# Changing a minibinder against a Sinorhizobium DUF4304 protein

The target is a DUF4304 domain-containing protein from Sinorhizobium.

Target sequence: MSCDCPRGLLISHYLKGNTVRTQKEIKADLLAALNAVGDERLALLGFERREGSFTYTRILEDAEQDIVFAADCFPTYQPDEEMHLHPAMRLGMRSVTKAALELVAGNKSLLADAPEIIVNQPIEFTAPKEQHVRWFASGSDQMKARIREIVAFIEQWPAPFLDEIRTPHDLIKIYERSDERMLKQRHWYLFVAAAQIVSHGNRADALSILEDNLGAPGLRKRYAVAFETLTHHPLRSAVGISDSEAS

Starting binder sequence: GDIIDDIVDEVIKILDPFNLVPKKPKAKKKQKKIIKKFAKIALKKLKKELGDDSPDDYLIEVVLELVGDILKPKFYIIGPEPIIEVNIDESKLL

A model of the two together, with the target as the first chain:
Amino acid sequence: MSCDCPRGLLISHYLKGNTVRTQKEIKADLLAALNAVGDERLALLGFERREGSFTYTRILEDAEQDIVFAADCFPTYQPDEEMHLHPAMRLGMRSVTKAALELVAGNKSLLADAPEIIVNQPIEFTAPKEQHVRWFASGSDQMKARIREIVAFIEQWPAPFLDEIRTPHDLIKIYERSDERMLKQRHWYLFVAAAQIVSHGNRADALSILEDNLGAPGLRKRYAVAFETLTHHPLRSAVGISDSEAS
Amino acid sequence: GDIIDDIVDEVIKILDPFNLVPKKPKAKKKQKKIIKKFAKIALKKLKKELGDDSPDDYLIEVVLELVGDILKPKFYIIGPEPIIEVNIDESKLL
Repeated sequence: MSCDCPRGLLISHYLKGNTVRTQKEIKADLLAALNAVGDERLALLGFERREGSFTYTRILEDAEQDIVFAADCFPTYQPDEEMHLHPAMRLGMRSVTKAALELVAGNKSLLADAPEIIVNQPIEFTAPKEQHVRWFASGSDQMKARIREIVAFIEQWPAPFLDEIRTPHDLIKIYERSDERMLKQRHWYLFVAAAQIVSHGNRADALSILEDNLGAPGLRKRYAVAFETLTHHPLRSAVGISDSEAS
Repeated sequence: GDIIDDIVDEVIKILDPFNLVPKKPKAKKKQKKIIKKFAKIALKKLKKELGDDSPDDYLIEVVLELVGDILKPKFYIIGPEPIIEVNIDESKLL
């Protein structure tokens, strides 16, 4: 290390490895830590990751479940760290996506322009607030330590929650108990209505979900196509019998 | 405008119980600027989608819900106190 005066604003950052590392080098540390520490333990939970990927995926019945090791290099909000690891869980169900697209007449903007993603949220939302921690890492040893901590967190909170979410009916149960572990954005209720149709074919129950959650005048106007689909035509099928071009 | 300032204040009220509002005045001011910028974009886009003749309180209701839905997880990731140092990419928010 070069010996500089103690007054440099970047002394601690500069001294961490003689040079500032590139994003590619830091992400390579993440991949190595996933390979060394994450893959075996997450495989015990049924999750698999392709070489070079930051995403672990498992399929339980109808549900495709992802744990994405999302990360920011040199986060401006924590400038002394090389990386902030903020893993996310994502959930998809093909039958629910198809029904949701039919419900909104192909208008993907009502499904956050990502109809294949029912929820995308930080994994910490599956845990009580006192268990929320922030994972920062600088260098290979810290990266491995943070990945061990995150894997232990996944084993305890998001993975058991995801174990409960296997079929469209399970989405309805989460909705009915107002499960606080699920982030509830406006399009969540469109997916729940779609799940009601796929599971039971009951348009009245799906409409009730929309009325209860999207029925305020402004929201009703924005989501009017979904209300119209459920109230006006027996030939509009949100359960997969459709001549819709969106499928 | 005054409608945008009202939206900003209401979004702050939504974030506060989740401990997502910074205590430092400079960081709080930056958070309000981010919310305000996003609310303006959302309101303009929604006026086009819903019609210029829609009552303002219909538009406010939708903007408030969408801004809260989109910004809550992002402010969670960033954290309240260092928000001064962050720019949120609003190009994909609506």

Every structure and binding outcome here is a computed prediction; nothing has been measured.

## Binder helix 3 and the loop before it

In the first round, binder Leu66 lightly brushes target Arg222 and Tyr223. What does p.Leu66Glu do to the binder's affinity for the target?

It lowers predicted affinity sharply, and the starting design remains the running best. No reliable bound arrangement emerges. A charge may be poorly tolerated where leucine supplies nonpolar packing.

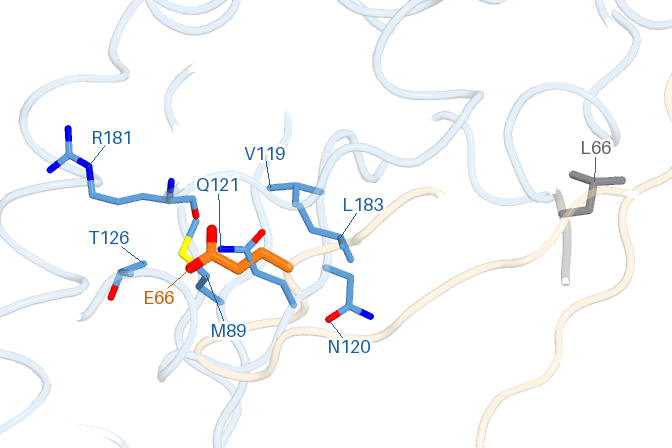
The p.Leu66Glu variant is laid onto the earlier pose, with the old side chain gray, the new one orange, and target residues including Met89, Gln121 and Leu183 blue. Only one of the repeated predictions is pictured each time, with dashes for its possible hydrogen bonds; the discussion ignores those that don't recur across predictions.

Binder Ser54, in the loop, hydrogen-bonds to target Lys221. Is binding tighter, looser or the same with p.Ser54Asp?

Much looser, by prediction, so serine stays. The binder cannot be placed with confidence. Aspartate might seem a natural partner for lysine, and the contacts do not explain the loss.

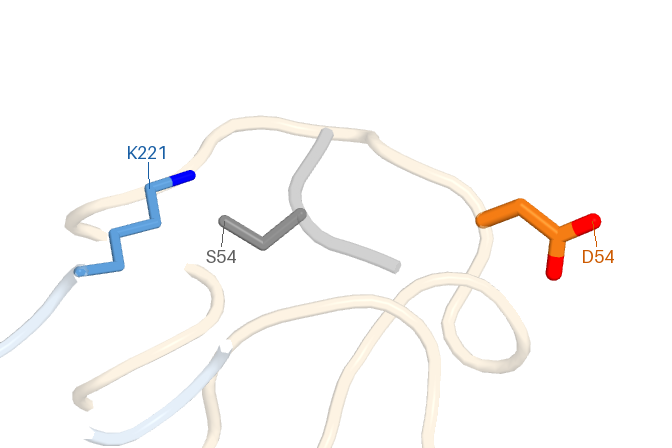
The p.Ser54Asp variant is overlaid on the earlier pose beside target Lys221.

Binder Ile77, in helix 3, rests against target His86 and hydrogen-bonds through its backbone to target Arg134. Keep or toss p.Ile77Thr, binding-wise?

Either, as modelled binding hardly moves; the running best retains isoleucine. Threonine still meets His86 but loses the backbone bond, suggesting that this bond is dispensable.

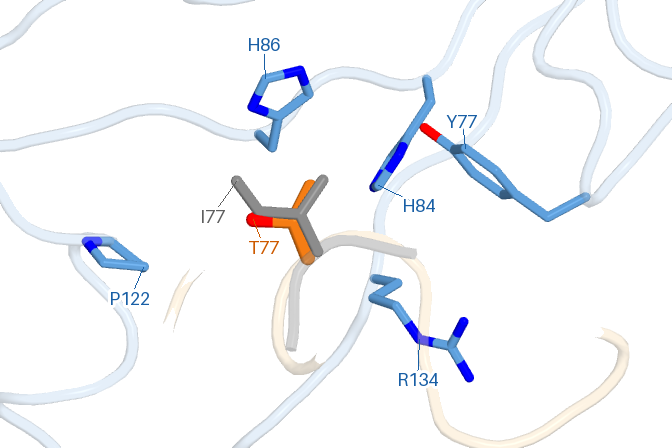
The change p.Ile77Thr is shown with target Tyr77, His86 and Arg134.

Binder Tyr58, early in helix 3, lies against target Pro217 and Gly218. What is the expected binding outcome of p.Tyr58Glu relative to the running best?

Likely improved, and Glu58 is carried forward. Glutamate touches the same residues, so the ring appears unnecessary. The contacts alone do not account for the gain.

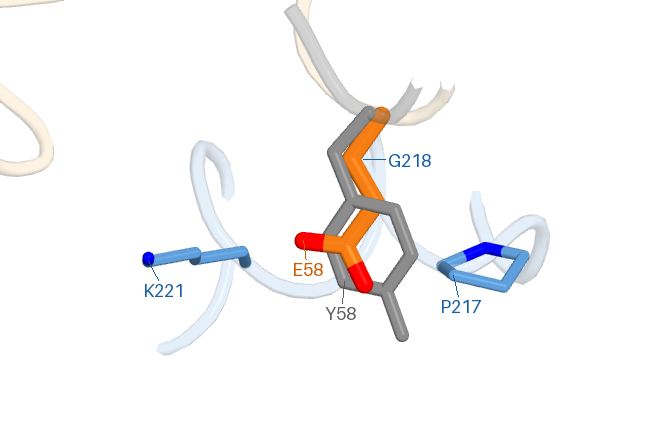
The change p.Tyr58Glu appears beside target Pro217, Gly218 and Lys221.

## The patch around target Phe125

Binder Tyr76, in helix 3, nestles against target Pro122, Glu124, Phe125 and His132, and hydrogen-bonds to that histidine. What does p.Tyr76Thr do to affinity?

It greatly lowers computed affinity and is dropped. The prediction settles on no dependable placement. Threonine is probably too short to span the patch that tyrosine covers.

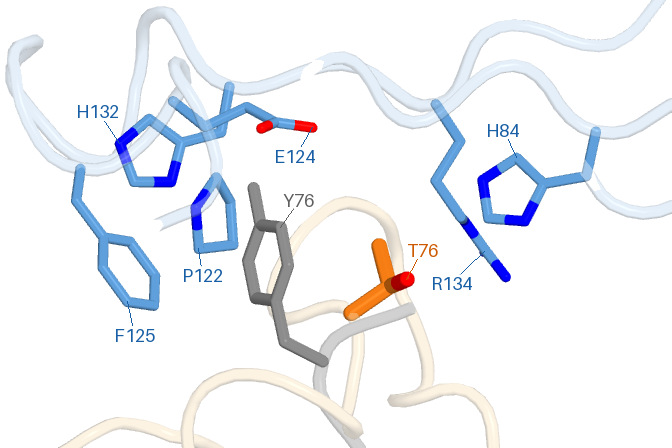
The change p.Tyr76Thr is shown among target Pro122, Glu124, Phe125 and His132.

The next round starts from the same Tyr76 contacts. Does p.Tyr76Ile give tighter, looser or the same binding?

Far looser in the model, so tyrosine stays. Isoleucine reaches target Pro122 and Phe125 but misses Glu124 and His132. Together, the two replacements suggest that this site needs tyrosine's broad ring, its hydroxyl, or both.

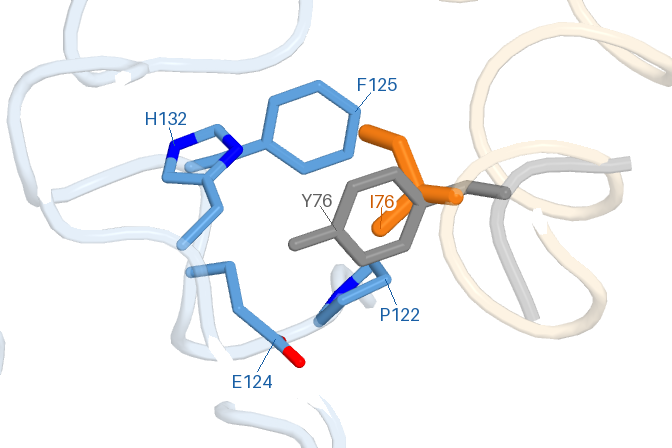
The change p.Tyr76Ile is drawn with target Pro122, Glu124, Phe125 and His132.

## The surface around target Lys221 and Arg186

Binder Ser54 still hydrogen-bonds to target Lys221. For binding, is p.Ser54Thr one to keep or toss?

Keep; predicted binding improves, and Thr54 joins Glu58 in the running best. Threonine only grazes Lys221, and binder Glu65 loses its salt bridge to target Arg186, so the contacts leave the gain unexplained. Perhaps a small, neutral, branched residue shapes this loop better than serine or aspartate.

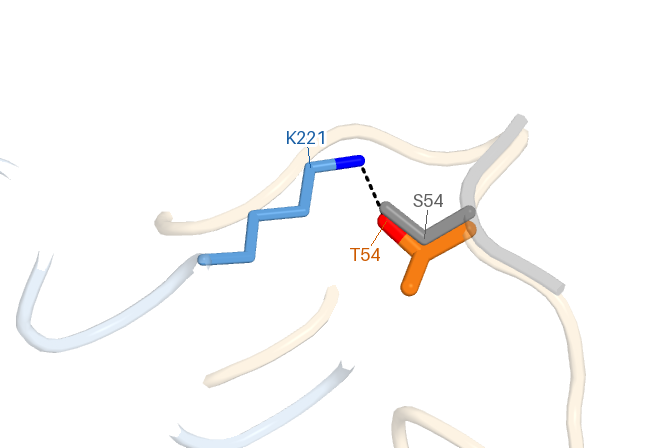
The change p.Ser54Thr appears next to target Lys221.

Binder Val62, in helix 3, sits against target Gly218, Leu219 and Arg222. How is p.Val62Arg expected to bind relative to the running best?

Likely much more weakly, so valine stays. No trustworthy complex is obtained. A long, positive side chain probably crowds this close approach and may repel Arg222.

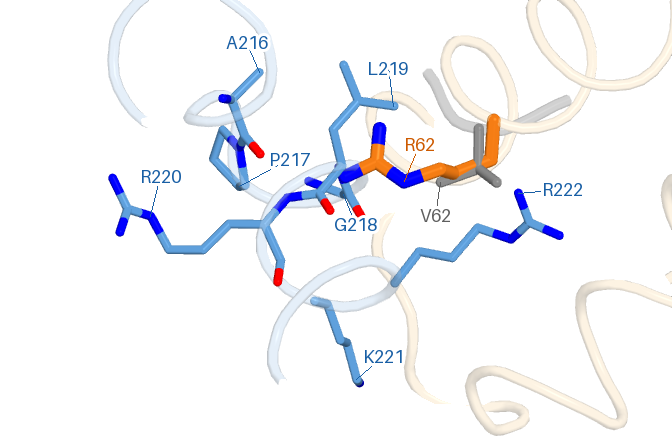
The p.Val62Arg variant is laid onto the earlier pose near target Gly218, Leu219 and Arg222.

One turn along, binder Glu65 contacts target Arg186 and Leu219. What does p.Glu65Lys do to affinity?

It cuts predicted affinity steeply, and glutamate is retained. The binder's position becomes uncertain. Reversing the charge plausibly turns attraction to Arg186 into repulsion.

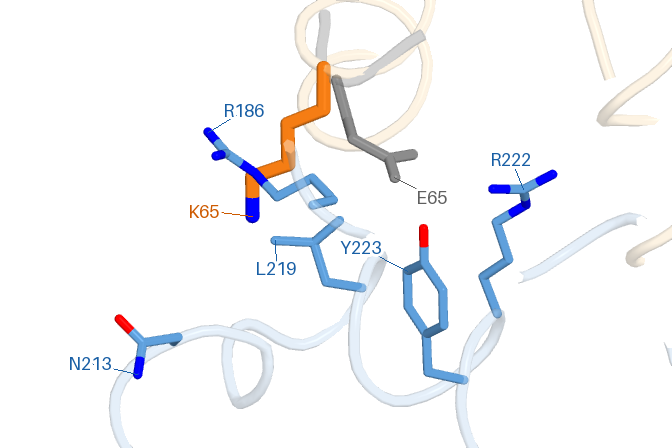
The p.Glu65Lys variant is overlaid on the earlier pose with target Arg186, Leu219 and Arg222.

## Binder helix 1 and target Lys129

Binder Phe18 makes only glancing contact with target Lys129. What is the verdict on p.Phe18Glu: tighter, looser or the same?

Tighter, as computed, and Glu18 enters the running best. It forms a salt bridge with Lys129, which gives up its hydrogen bond to the backbone of binder Pro17. Elsewhere, binder Glu61 gains a hydrogen bond to the backbone of target Leu219, binder Glu65 regains its bridge to target Arg186, and binder Asp69 settles against that arginine. The new charge pair may help seat the whole binder.

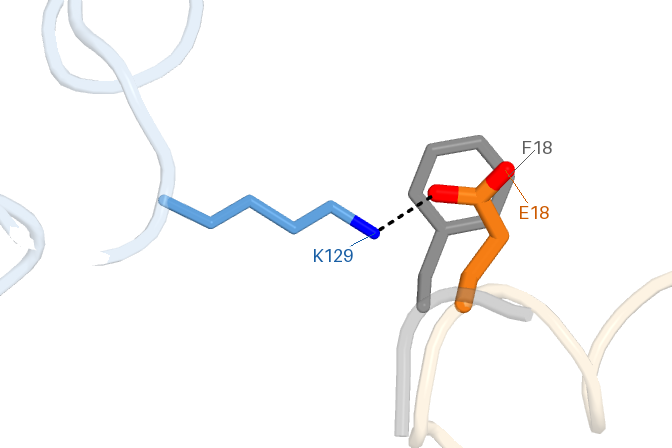
The change p.Phe18Glu is shown beside target Lys129.

Binder Glu18 now pairs with target Lys129. Keep or toss p.Glu18Tyr?

Toss; modelled binding worsens. Tyrosine leans on Lys129 without a salt bridge, and binder Glu61 loses its bond to target Leu219. Both aromatic residues trail glutamate here, suggesting that charge matters more than bulk.

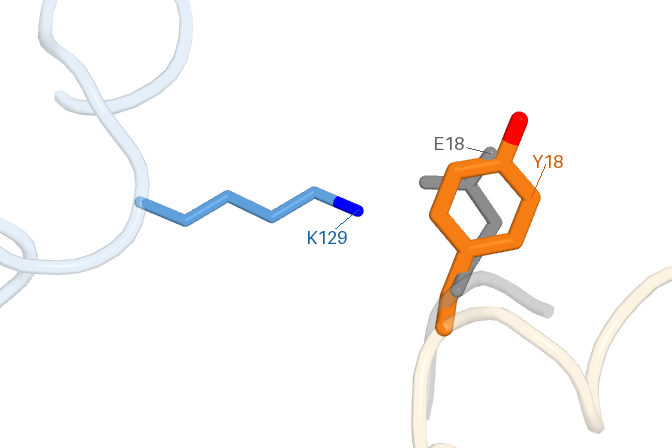
The change p.Glu18Tyr is drawn with target Lys129.

## The ends of binder helix 3

Binder Ile78 rests on target Tyr77, with a backbone hydrogen bond to target Arg134. What binding outcome is expected for p.Ile78Pro against the running best?

Likely severely impaired, so isoleucine stays. Proline keeps the backbone bond but meets target Glu124 and His132 as the binder shifts. Binder Pro73 now touches target Leu183, and binder Glu81 and Ile83 engage target Arg134. However, binder Tyr76 loses its packing with target Pro122 and Glu124 and its hydrogen bond to His132. Proline probably distorts the helix end, unseating that tyrosine.

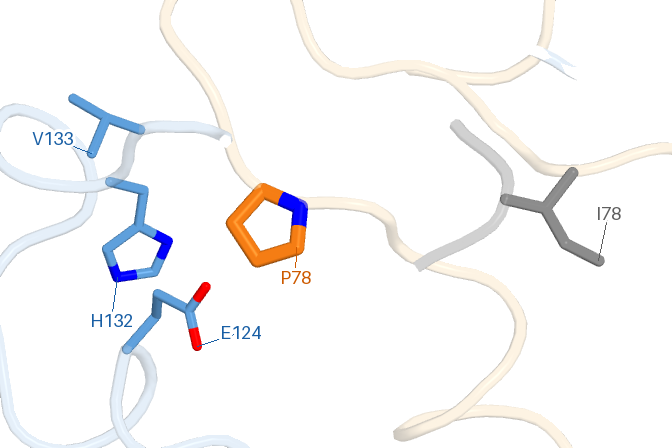
The change p.Ile78Pro is shown near target Glu124, His132 and Val133, with the old binder laid onto the new pose.

Binder Glu58 touches target Pro217 and Gly218 and by now also forms a salt bridge with target Lys221. What does p.Glu58Phe do to affinity?

Nothing meaningful; predicted affinity holds steady, and Glu58 stays. Phenylalanine lies against the same residues, binder Thr54 closes up to target Lys221, and binder Leu66 loses its packing with target Arg222. Added packing may offset the lost bridge, though why tyrosine fares less well in the earlier design is unclear.

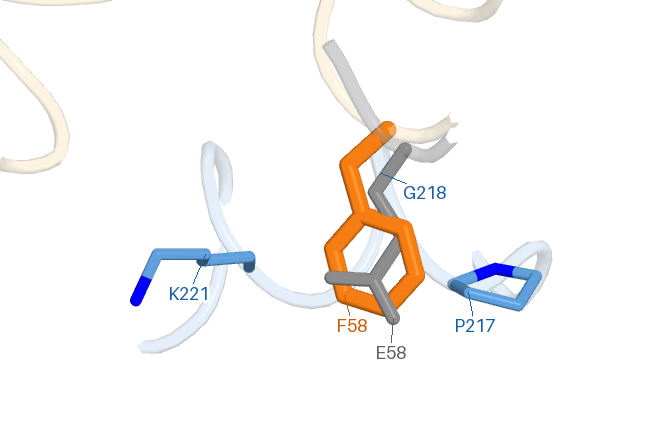
The change p.Glu58Phe appears with target Pro217, Gly218 and Lys221.

## The binder loop after helix 3

Binder Val86 has no lasting contact with the target. Is binding tighter, looser or the same with p.Val86Glu?

About the same, by prediction, and valine is retained. Glutamate finds no consistent partner either, probably because this position lies outside the interface.

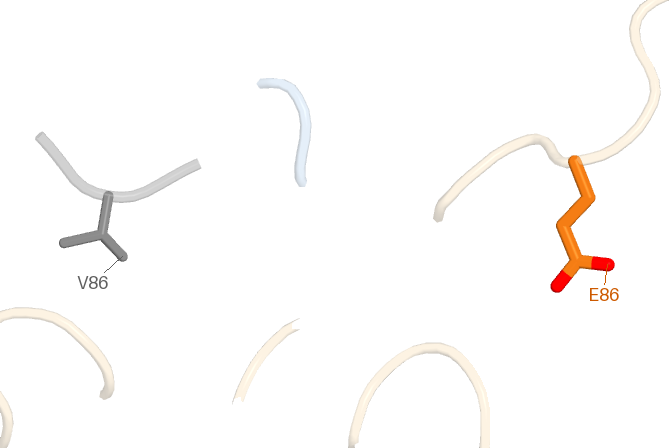
The change p.Val86Glu is shown with the old binder laid onto the new pose and no target residue close enough to draw.

Binder Ile84 lies against target Thr76. Keep or toss p.Ile84Phe, binding-wise?

Either; computed binding is essentially unaffected, and isoleucine stays. Phenylalanine meets target Tyr77 instead, apparently an even trade.

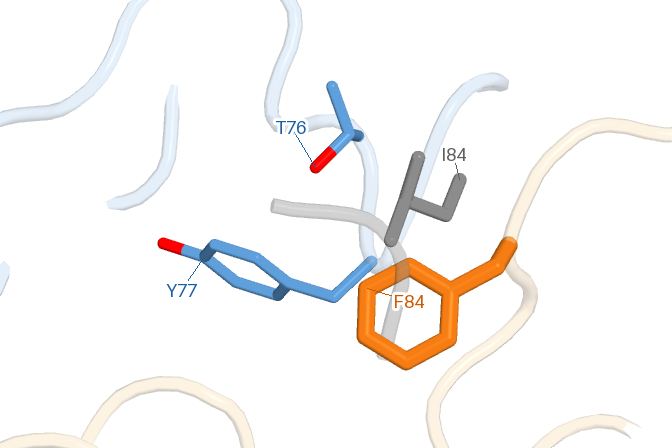
The change p.Ile84Phe appears near target Thr76 and Tyr77, with the old binder overlaid on the new pose.

Binder Glu81 has no stable partner on the target. What is the expected binding outcome of p.Glu81Leu relative to the running best?

Likely impaired, so glutamate stays. Leucine reaches target Tyr77 and Arg134, while binder Glu65 and Glu85 gain backbone hydrogen bonds to target Arg186 and Thr76, respectively. Binder Pro82, however, comes away from Tyr77. Disturbing the loop's fit may cost more than the new contacts repay.

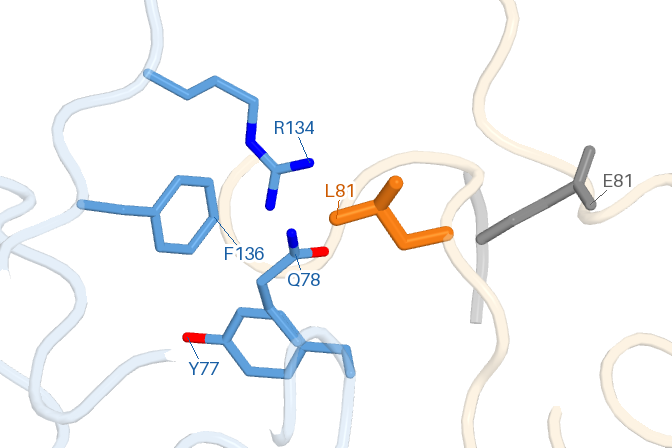
The change p.Glu81Leu is drawn with target Tyr77, Gln78, Arg134 and Phe136.

## The whole interface

The overall best design carries p.Phe18Glu, p.Ser54Thr and p.Tyr58Glu. It is predicted to bind far better than the starting design, and its interface is modelled with confidence.

Final binder sequence: GDIIDDIVDEVIKILDPENLVPKKPKAKKKQKKIIKKFAKIALKKLKKELGDDTPDDELIEVVLELVGDILKPKFYIIGPEPIIEVNIDESKLL

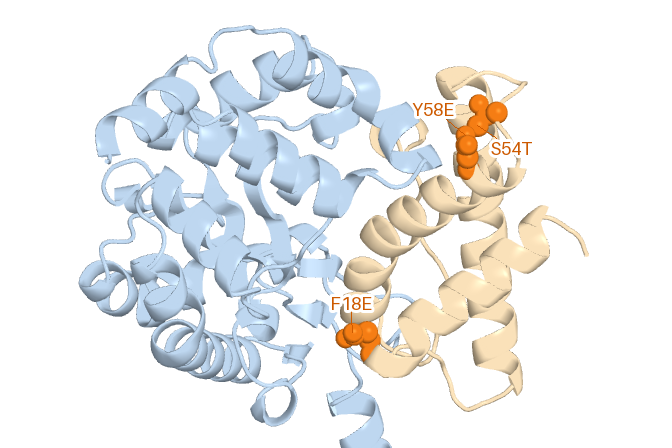
The final complex shows the target in pale blue and the binder in pale orange, with side chains that differ from the start as orange spheres.

The predictions favor acidic binder residues facing the target's positive charges: Glu18 at target Lys129, Glu49 at target Arg222, and Glu65 and Asp69 at target Arg186. Binder Glu61 adds hydrogen bonding to the target backbone. Of these, only positions 18 and 65 are tested by a change.

They also favor close packing along binder helix 3, with compact Val62, nonpolar Leu66, Ile78 against target Tyr77, and the ring and hydroxyl of Tyr76 at target Phe125 and His132. Small, neutral threonine does best of the residues tried at binder position 54, while position 58 accepts glutamate or phenylalanine. Positions 77, 84 and 86 tolerate the replacements tried.

In the binder, the predictions argue against positive charge at 62 or 65, acidic residues at 54 or 66, aromatic residues at 18, smaller side chains at 76, proline at 78 and leucine at 81.